# Substitutions in a minibinder against a Listeriaceae N-acetyltransferase domain

Target, an N-acetyltransferase domain-containing protein from Listeriaceae: MKRNYHVKFLTEKDVALAEAVCSASEDYYLIEQDKPASKSDALKIITEIPNGKTRFDKFVMAVLDENEKPIGLVDIVSDYPRKGRWFIGLLLLTPAARGNGLGKVLHQTIQEWANDGGADSLALGVLAENEKACGFFKHLGYTKEEKKEATYGEKVHQVDIYTLTI

Starting binder, 64 residues: MEIPINLSGESRAEQRRAFREMLDEQREEYEAYFQEHPDEREEAERRARRADDDADSYGRRFRF

Folding the sequences together gives this model.
């Protein structure tokens, strides 16, 4: 199997790359909002910054294959919600890119980057009904620290906050 | 900027070095920007202090 991927750090001019991955990730967006991603959903992935942070804390990237085709998106935020904890906001792979261990490799890469940036832990929020993601992060050693409610579109969700000491 | 990703885990040292360099550049841009915009620095620091007390609903998108 060819293992020739790379990540490209995105700015607003790269929104077409995010749109391509979001369009191919309809299964995720049906879970989140009962409808496909809009163009504004894709732009928001690049531009959204959590409270208290700036654009200098956000690292959003596309995962590209050997033909420069976008097959994934990753978003991380340094020192959020607190100094020493890095947050993973998004990890999406298109269906064709799943099932070969790429998600685990990307997570390991993120963990190493967070360590090098001074983090002692990672955190992330997972929709409770997203059972595959919940199982994945539990298998990596995350523990559920908190539960909260959020509304995306018109759909109300329970969101599990997971953390991992690194 | 682009960083190669290998499923076998080869070149991890270069991946880590490339990200470290990018992080250093971001921190330099942060300092340079806010030296020219001190009012925005004060606002960002005030918002950061308030955010330490709040978790918001940022992030949730996982499918892989």
């Amino acid at each position: 199997m060819k293992r020739n991927y790379h990540v490209k750090f995105l700015t607003e001019k790269d929104v077409a790359l995010a749109e391509a991955v979001c369009s191919a990730s309809e299964d995720y967006y049906l879970i989140e909002q009962d409808k496909p991603a809009s163009k504004s959903d894709a732009l928001k992935i690049i531009t959204e910054i959590p409270n208290g942070k700036t654009r200098f804390d956000k690292f959003v990237m596309a995962v590209l294959d050997e033909n420069e085709k976008p097959i994934g998106l990753v978003d991380i935020v340094s020192d959020y919600p607190r100094k020493g904890r890095w947050f993973i906001g998004l990890l999406l792979l298109t269906p064709a890119a799943r099932g070969n261990g790429l998600g685990k490799v990307l997570h390991q890469t993120i963990q190493e980057w967070a360590n090098d940036g001074g983090a002692d832990s990672l955190a992330l929020g997972v929709l409770a009904e997203n059972e595959k993601a919940c199982g994945f992060f539990k298998h990596l050693g995350y523990t559920k620290e908190e539960k909260k409610e959020a509304t995306y579109g018109e759909k109300v969700h329970q969101v599990d906050i997971y953390t991992l000491t690194i | 900027m682009e960083i190669p990703i290998n499923l076998s885990g080869e070149s991890r040292a270069e991946q880590r070095r490339a990200f470290r360099e990018m992080l250093d550049e971001q921190r330099e841009e942060y300092e340079a920007y806010f030296q020219e915009h001190p009012d925005e620095r004060e606002e960002a620091e005030r918002r950061a202090r308030r955010a330490d007390d709040d978790a918001d609903s940022y992030g949730r998108r996982f499918r892989f």

The site had three parts. The binder's N-terminal strand paired with the target strand running from Tyr5 to Phe9. Its first helix lay across target Phe9, Phe56, Phe59, Trp86 and Trp113, beside acidic Glu112 and Asp116. After a second helix, its C-terminal tail ran along target Gly89 to Leu93.

All structures and binding effects described here were computed, and none was measured experimentally.

## 1. F19H/R60L

The F19H/R60L variant was a far poorer predicted binder than the starting design, which remained the running best. Binder Phe19 had sat among target Phe9, Phe59, Trp86 and Trp113, while binder Arg60 had formed a salt bridge with target Glu32. The variant could not be placed reliably, so its contacts were unknown. Putting polar histidine in an aromatic pocket may have been costly, but the two substitutions could not be separated.

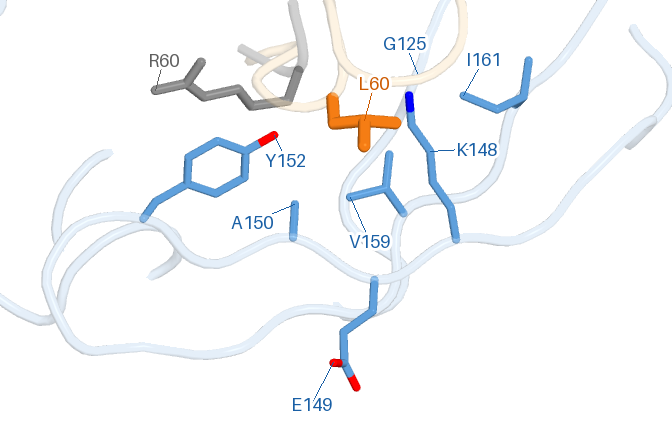
R60L near target Gly125, Tyr152 and Val159, with the variant overlaid on the earlier pose (old side chain gray, new orange, target residues blue). These views use one predicted model apiece and draw its polar contacts as dashes; the text goes by what most predictions agree on, which may be fewer bonds.

## 2. Y30K

Y30K was computed to be favorable and became the running best. In the binder's first helix, Tyr30 had rested against target Phe56. Lysine kept that contact and added a salt bridge to target Asp57. Pairing a long aliphatic stem with a charged tip probably explained the gain, despite the nearby positive charge of target Lys53.

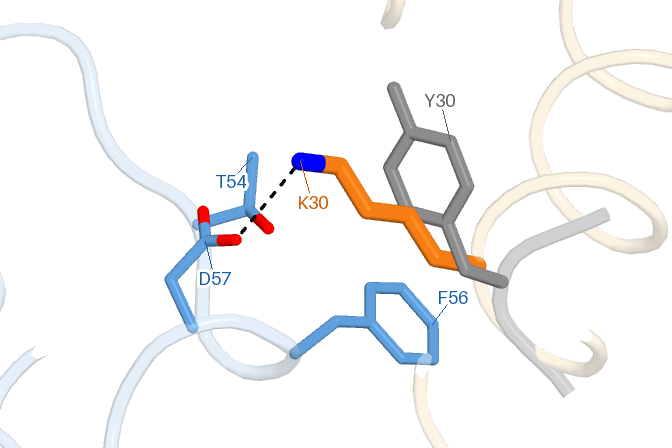
Y30K beside target Thr54, Phe56 and Asp57.

## 3. F19I/D53F/R63M

For F19I/D53F/R63M, the predicted effect was negative. Binder Ile19 reached only Trp113 of the target's aromatic pocket. In the tail, Met63 kept arginine's backbone hydrogen bonds but lost the salt bridge to target Asp27. New packing of binder Phe53 against target Tyr80 and Lys148 apparently did not compensate.

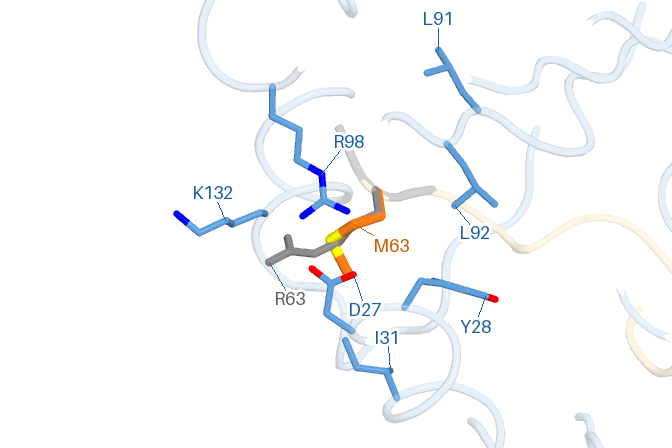
R63M among target Asp27, Tyr28, Leu91 and Arg98.

## 4. R16L/Y33E/F62K

R16L/Y33E/F62K was predicted to be deleterious. Binder Leu16 gave up arginine's salt bridge to target Asp116, although binder Glu33 gained one with target Arg55. Binder Phe62 had occupied a hydrophobic pocket including target Leu91, Val126 and Phe137, whereas lysine turned toward target Glu32. The pose also shifted and strand pairing loosened at binder Met1, leaving several possible causes.

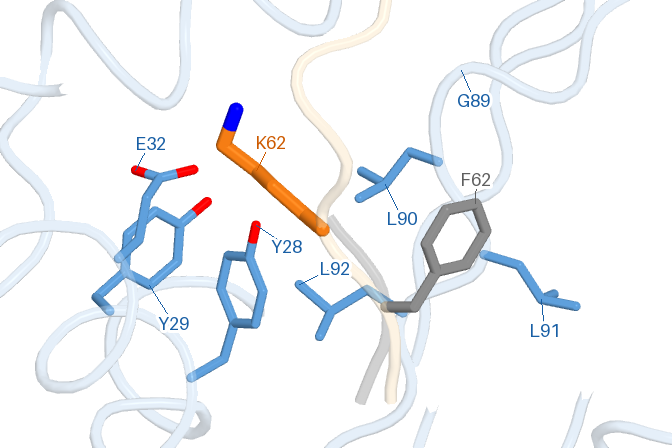
F62K near target Tyr28, Tyr29, Glu32 and Leu90.

## 5. R12N/R16Y

With R12N/R16Y, the design was expected to be a weaker binder. These first-helix arginines had paired with target Glu112 and Asp116, respectively. Binder Asn12 made no lasting contact, and Tyr16 lay against both acids without balancing their charge. Binder Arg20 picked up the bridge to Asp116, but the acidic patch seemed to prefer the original arrangement.

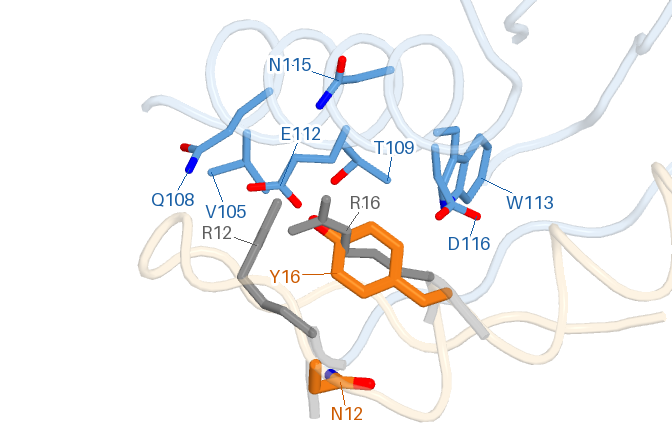
R12N and R16Y facing target Gln108, Glu112 and Asp116.

## 6. F19M

F19M on its own was computed to be unfavorable. Methionine still touched target Phe9 and Trp113 but no longer engaged Phe59 or Trp86. Hydrophobicity alone therefore seemed insufficient, and a broad, flat ring probably filled this pocket better than a flexible chain.

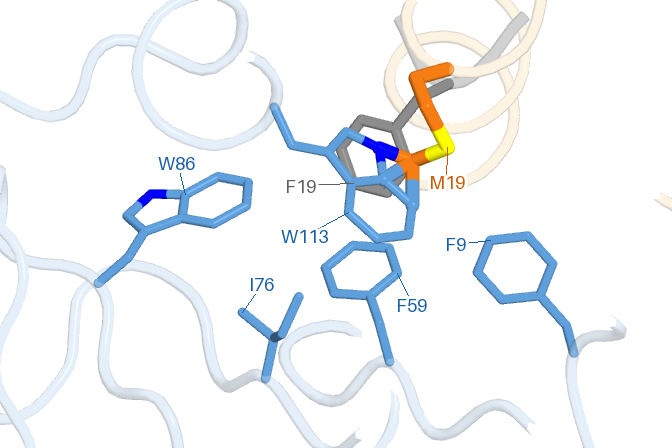
F19M among target Phe9, Phe59, Trp86 and Trp113.

## 7. K30T/Y33N

K30T/Y33N gave a poorer predicted binder. Binder Thr30 still met target Phe56 but could not form the salt bridge to target Asp57. Binder Asn33 lost tyrosine's contact with the same phenylalanine. Shortening both side chains probably left this target loop less well held.

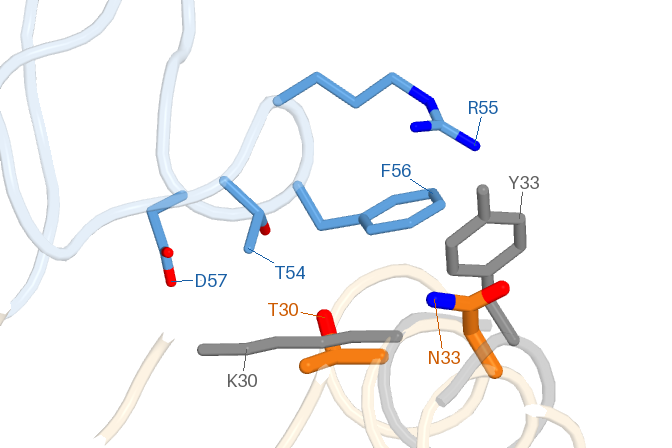
K30T and Y33N beside target Arg55, Phe56 and Asp57.

## 8. L7Q/R16W/R60N

The predicted effect of L7Q/R16W/R60N was negative. In the loop after the binder's strand, Gln7 abandoned leucine's hydrophobic contacts with target Tyr5, Leu102 and Val105. Binder Trp16 hydrogen-bonded to target Glu112 but lost the bridge to Asp116. Binder Asn60 kept its backbone bonds while trading a bridge with target Glu32 for a hydrogen bond to target Tyr152. Any of these could have contributed.

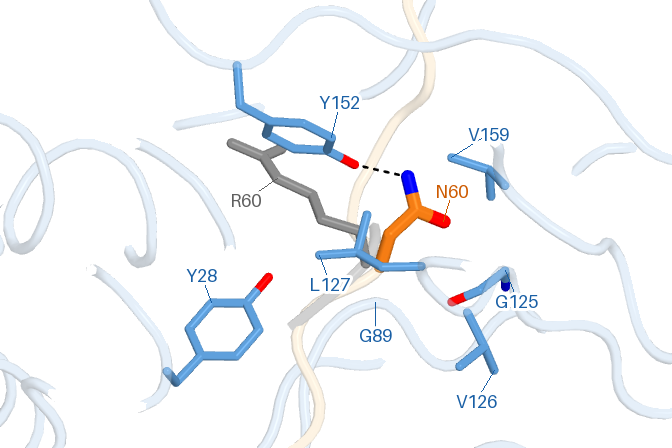
R60N near target Tyr28, Gly89, Gly125 and Tyr152.

## 9. E2I/D56T

E2I/D56T was predicted to be neutral and was not kept. On the binder's strand, Ile2 preserved packing against target His6 and Lys8, shedding both a hydrogen bond and an unfavorable approach to target Glu68. In the second helix, Thr56 exchanged a hydrogen bond to target Tyr80 for contacts with target Lys148, Val159 and Ile161. Gains and losses may have cancelled.

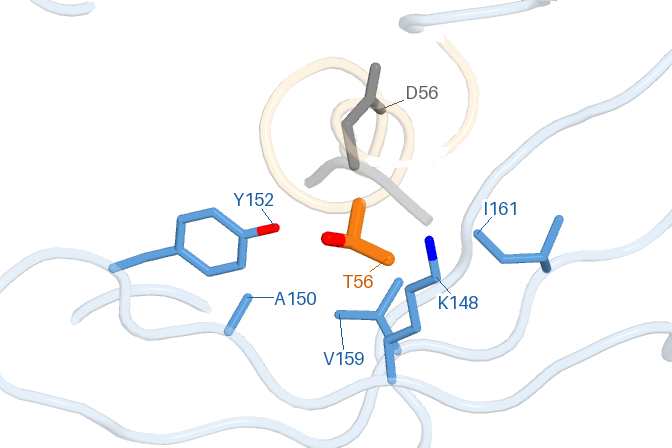
D56T near target Lys148, Tyr152, Val159 and Ile161, with the old binder overlaid on the new pose.

## 10. Q15R/M22Y/F62Y

Q15R/M22Y/F62Y was predicted to be beneficial, and all three substitutions joined Y30K in the running best. Binder Gln15 had only grazed the target, whereas arginine hydrogen-bonded to target Thr109 and Trp113. Binder Tyr22 set a ring against target Phe9 and Phe59, where methionine had been. Binder Tyr62 left the hydrophobic pocket in this model and made little contact. The helix substitutions offered the more plausible explanation, though neither was tested alone.

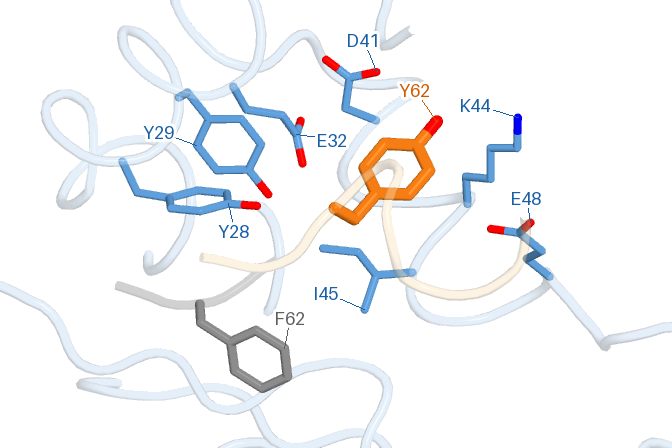
F62Y near target Tyr28, Glu32 and Ile45, with the old binder overlaid on the new pose.

## 11. F19Y/Y22L

F19Y/Y22L was expected to be a much weaker binder. Binder Tyr19 moved away from target Phe9, Phe59 and Trp86 toward Thr109, Glu112 and Asp116, perhaps because the pocket could not accommodate its hydroxyl. Binder Leu22 touched target Phe9 and Trp113 but lost Phe59. The neighboring strand also lost hydrogen bonds, suggesting that the disturbance spread beyond the helix.

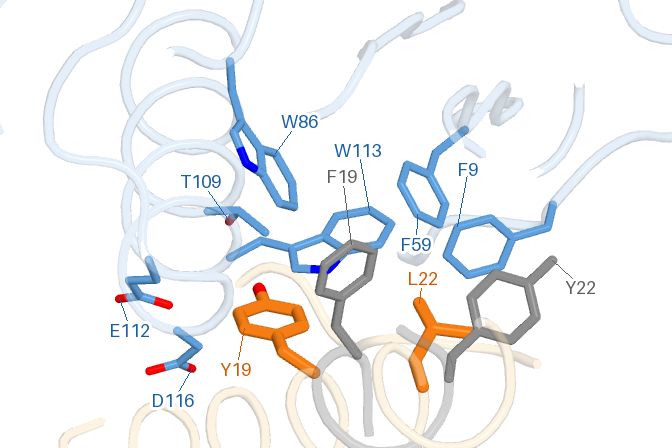
F19Y and Y22L around target Phe9, Phe59, Trp113 and Asp116.

## 12. R16K/R61K

R16K/R61K left predicted binding about the same, so the running best stood. Both substitutions conserved positive charge. Binder Lys16 only packed against target Asp116, while binder Arg20 supplied the salt bridge. In the tail, Lys61 paired with target Glu32, where arginine had paired with Glu48. These alternative pairings may have been roughly equivalent.

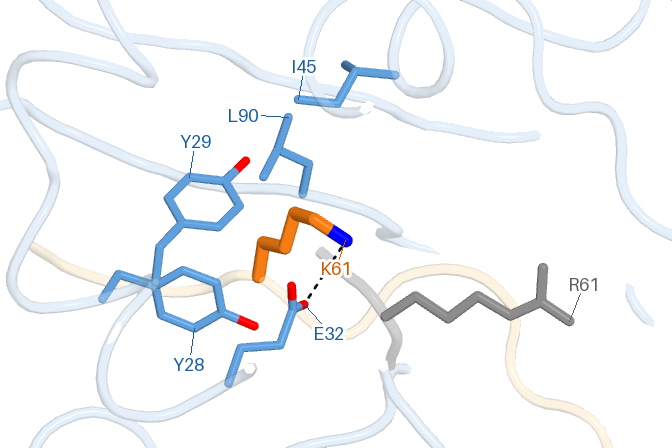
R61K near target Tyr28, Glu32 and Leu90, with the old binder overlaid on the new pose.

## 13. N6D/F64Q

N6D/F64Q produced a better predicted binder and was carried forward as the running best. At the end of the binder's strand, Asn6 had packed against target Asn4, whereas aspartate only brushed Arg3, Asn4 and Val105. The binder's C-terminal residue exchanged contacts with target Leu91 and Ala133 for one with Phe136. These contacts did not explain the improvement, and neither substitution could be credited alone.

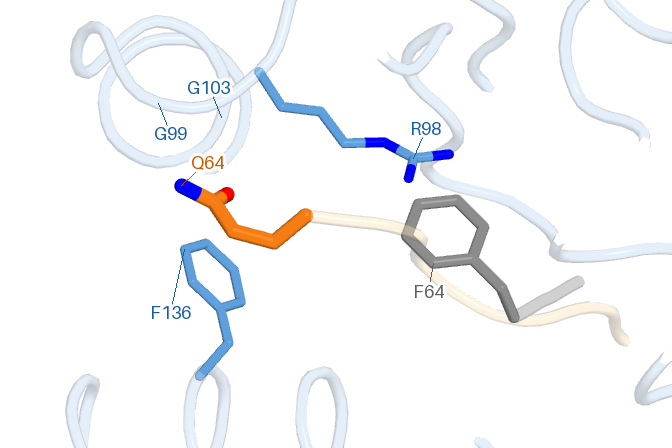
F64Q near target Arg98, Gly99 and Phe136, with the old binder overlaid on the new pose.

## 14. Q26F

Q26F was computed to be unfavorable. The new ring kept glutamine's contact with target Phe59 and also reached Phe56. However, binder Leu23 lost its packing on target Trp86, and binder Arg27 lost its salt bridge to target Asp79. The extra bulk may have unseated its neighbors along the helix.

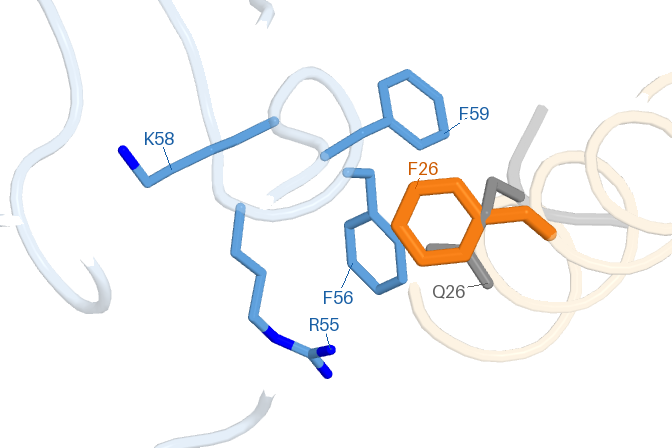
Q26F beside target Phe56 and Phe59.

## 15. R60N

Tested alone, R60N was predicted to be neutral and was not adopted. In the running best, binder Arg60 bridged to target Glu48 but also lay near positively charged target Lys44. Asparagine only skimmed target Ala150 and Tyr152. The arginine thus seemed to contribute little overall, which hinted that the loss in variant 8 came from L7Q or R16W, although the background differed.

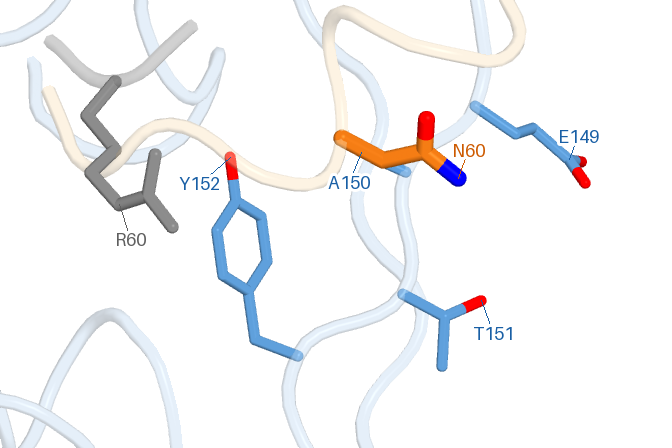
R60N near target Ala150 and Tyr152, with the old binder overlaid on the new pose.

## 16. A51V

A51V had no clear predicted effect, and alanine was retained. In the binder's second helix, Ala51 had touched target Pro81, while valine found no consistent partner. That small peripheral contact appeared dispensable.

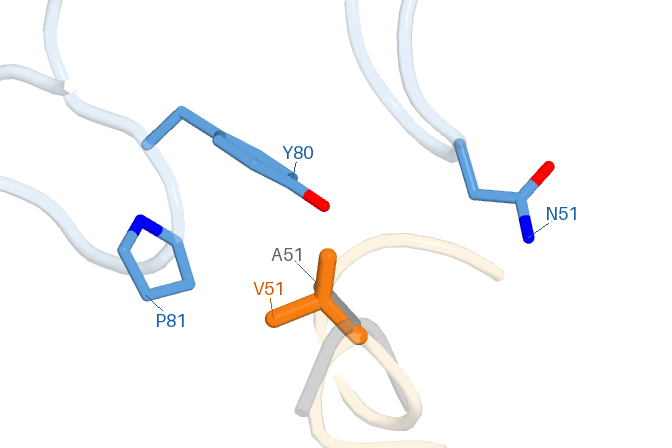
A51V near target Asn51, Tyr80 and Pro81.

## 17. A48I/R61Y

A48I/R61Y was computed to be neutral, leaving the running best unchanged. Binder Ile48 reached target Lys53 and Tyr80, beyond alanine's range. Binder Arg61 had packed on target Tyr28 and Val126 and hydrogen-bonded to the backbone of Gly125, whereas tyrosine made only glancing contacts. Neighboring binder Tyr62 also lost target Asn130 and Phe137. Better helix packing may have offset a looser tail.

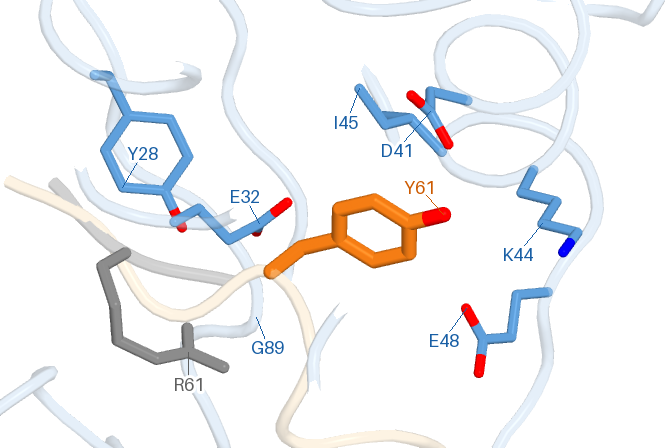
R61Y near target Tyr28, Glu48 and Gly89, with the old binder overlaid on the new pose.

## 18. A51V/D52E/R61Y

For A51V/D52E/R61Y, predicted binding was essentially unchanged, and the variant was not kept. Binder Val51 touched target Asn51 and Pro81, and binder Glu52 reached target Arg82. The pose shifted, letting binder Tyr61 pack on target Pro50, Val77 and Phe87 and hydrogen-bond to target Lys58 and Asp75. Binder Tyr58 had previously occupied that site, so one tyrosine seemed simply to replace another.

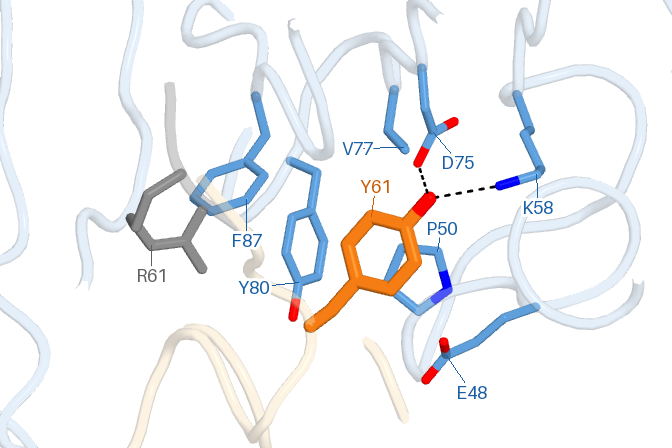
R61Y among target Pro50, Lys58, Asp75 and Phe87, with the old binder overlaid on the new pose.

## The best design

Variant 13 was the best overall, carrying N6D/Q15R/M22Y/Y30K/F62Y/F64Q. It was a far better predicted binder than the starting design, with a confidently modelled interface.

Its sequence: MEIPIDLSGESRAERRRAFREYLDEQREEKEAYFQEHPDEREEAERRARRADDDADSYGRRYRQ

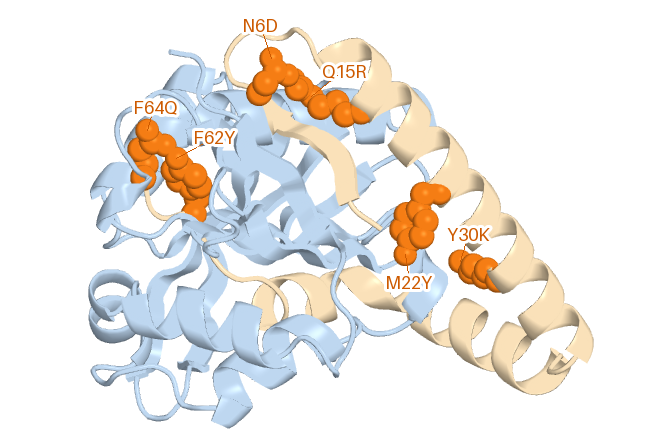
The whole final complex, with the target pale blue, the binder pale orange and side chains that differ from the start as orange spheres.

## What this target wants from a binder

The predictions favored phenylalanine at binder position 19, among target Phe9, Phe59, Trp86 and Trp113. Every variant replacing it fared worse, including methionine alone. Binder Tyr22 and Leu23 flanked it, while added bulk at position 26 was disfavored.

Around this core, the predictions favored long, positive side chains. Binder Lys30, facing target Asp57, was the only isolated gain. Binder Arg12 and Arg16 paired with target Glu112 and Asp116, and Arg15 reached target Thr109. Variants with an uncharged residue at 12 or 16 fared worse, though always with other substitutions present, whereas one with Lys16 was tolerated.

The modelled interface also used backbone pairing by binder residues 1, 3 and 5, hydrophobic Leu7, and Tyr33 against target Phe56. In the tail, binder Tyr58 packed and hydrogen-bonded near target Asp75, Tyr62 lay against target Leu91 and Phe137 in the final model, and Arg63 paired with target Asp27. None of these was tested in isolation. Binder positions 51, 60 and 61 appeared more permissive, and the tail's contacts varied between models.

Overall, the predictions favored preserving the aromatic core and matching the acids around it, while avoiding polar groups in that pocket or extra bulk that disturbs neighboring contacts.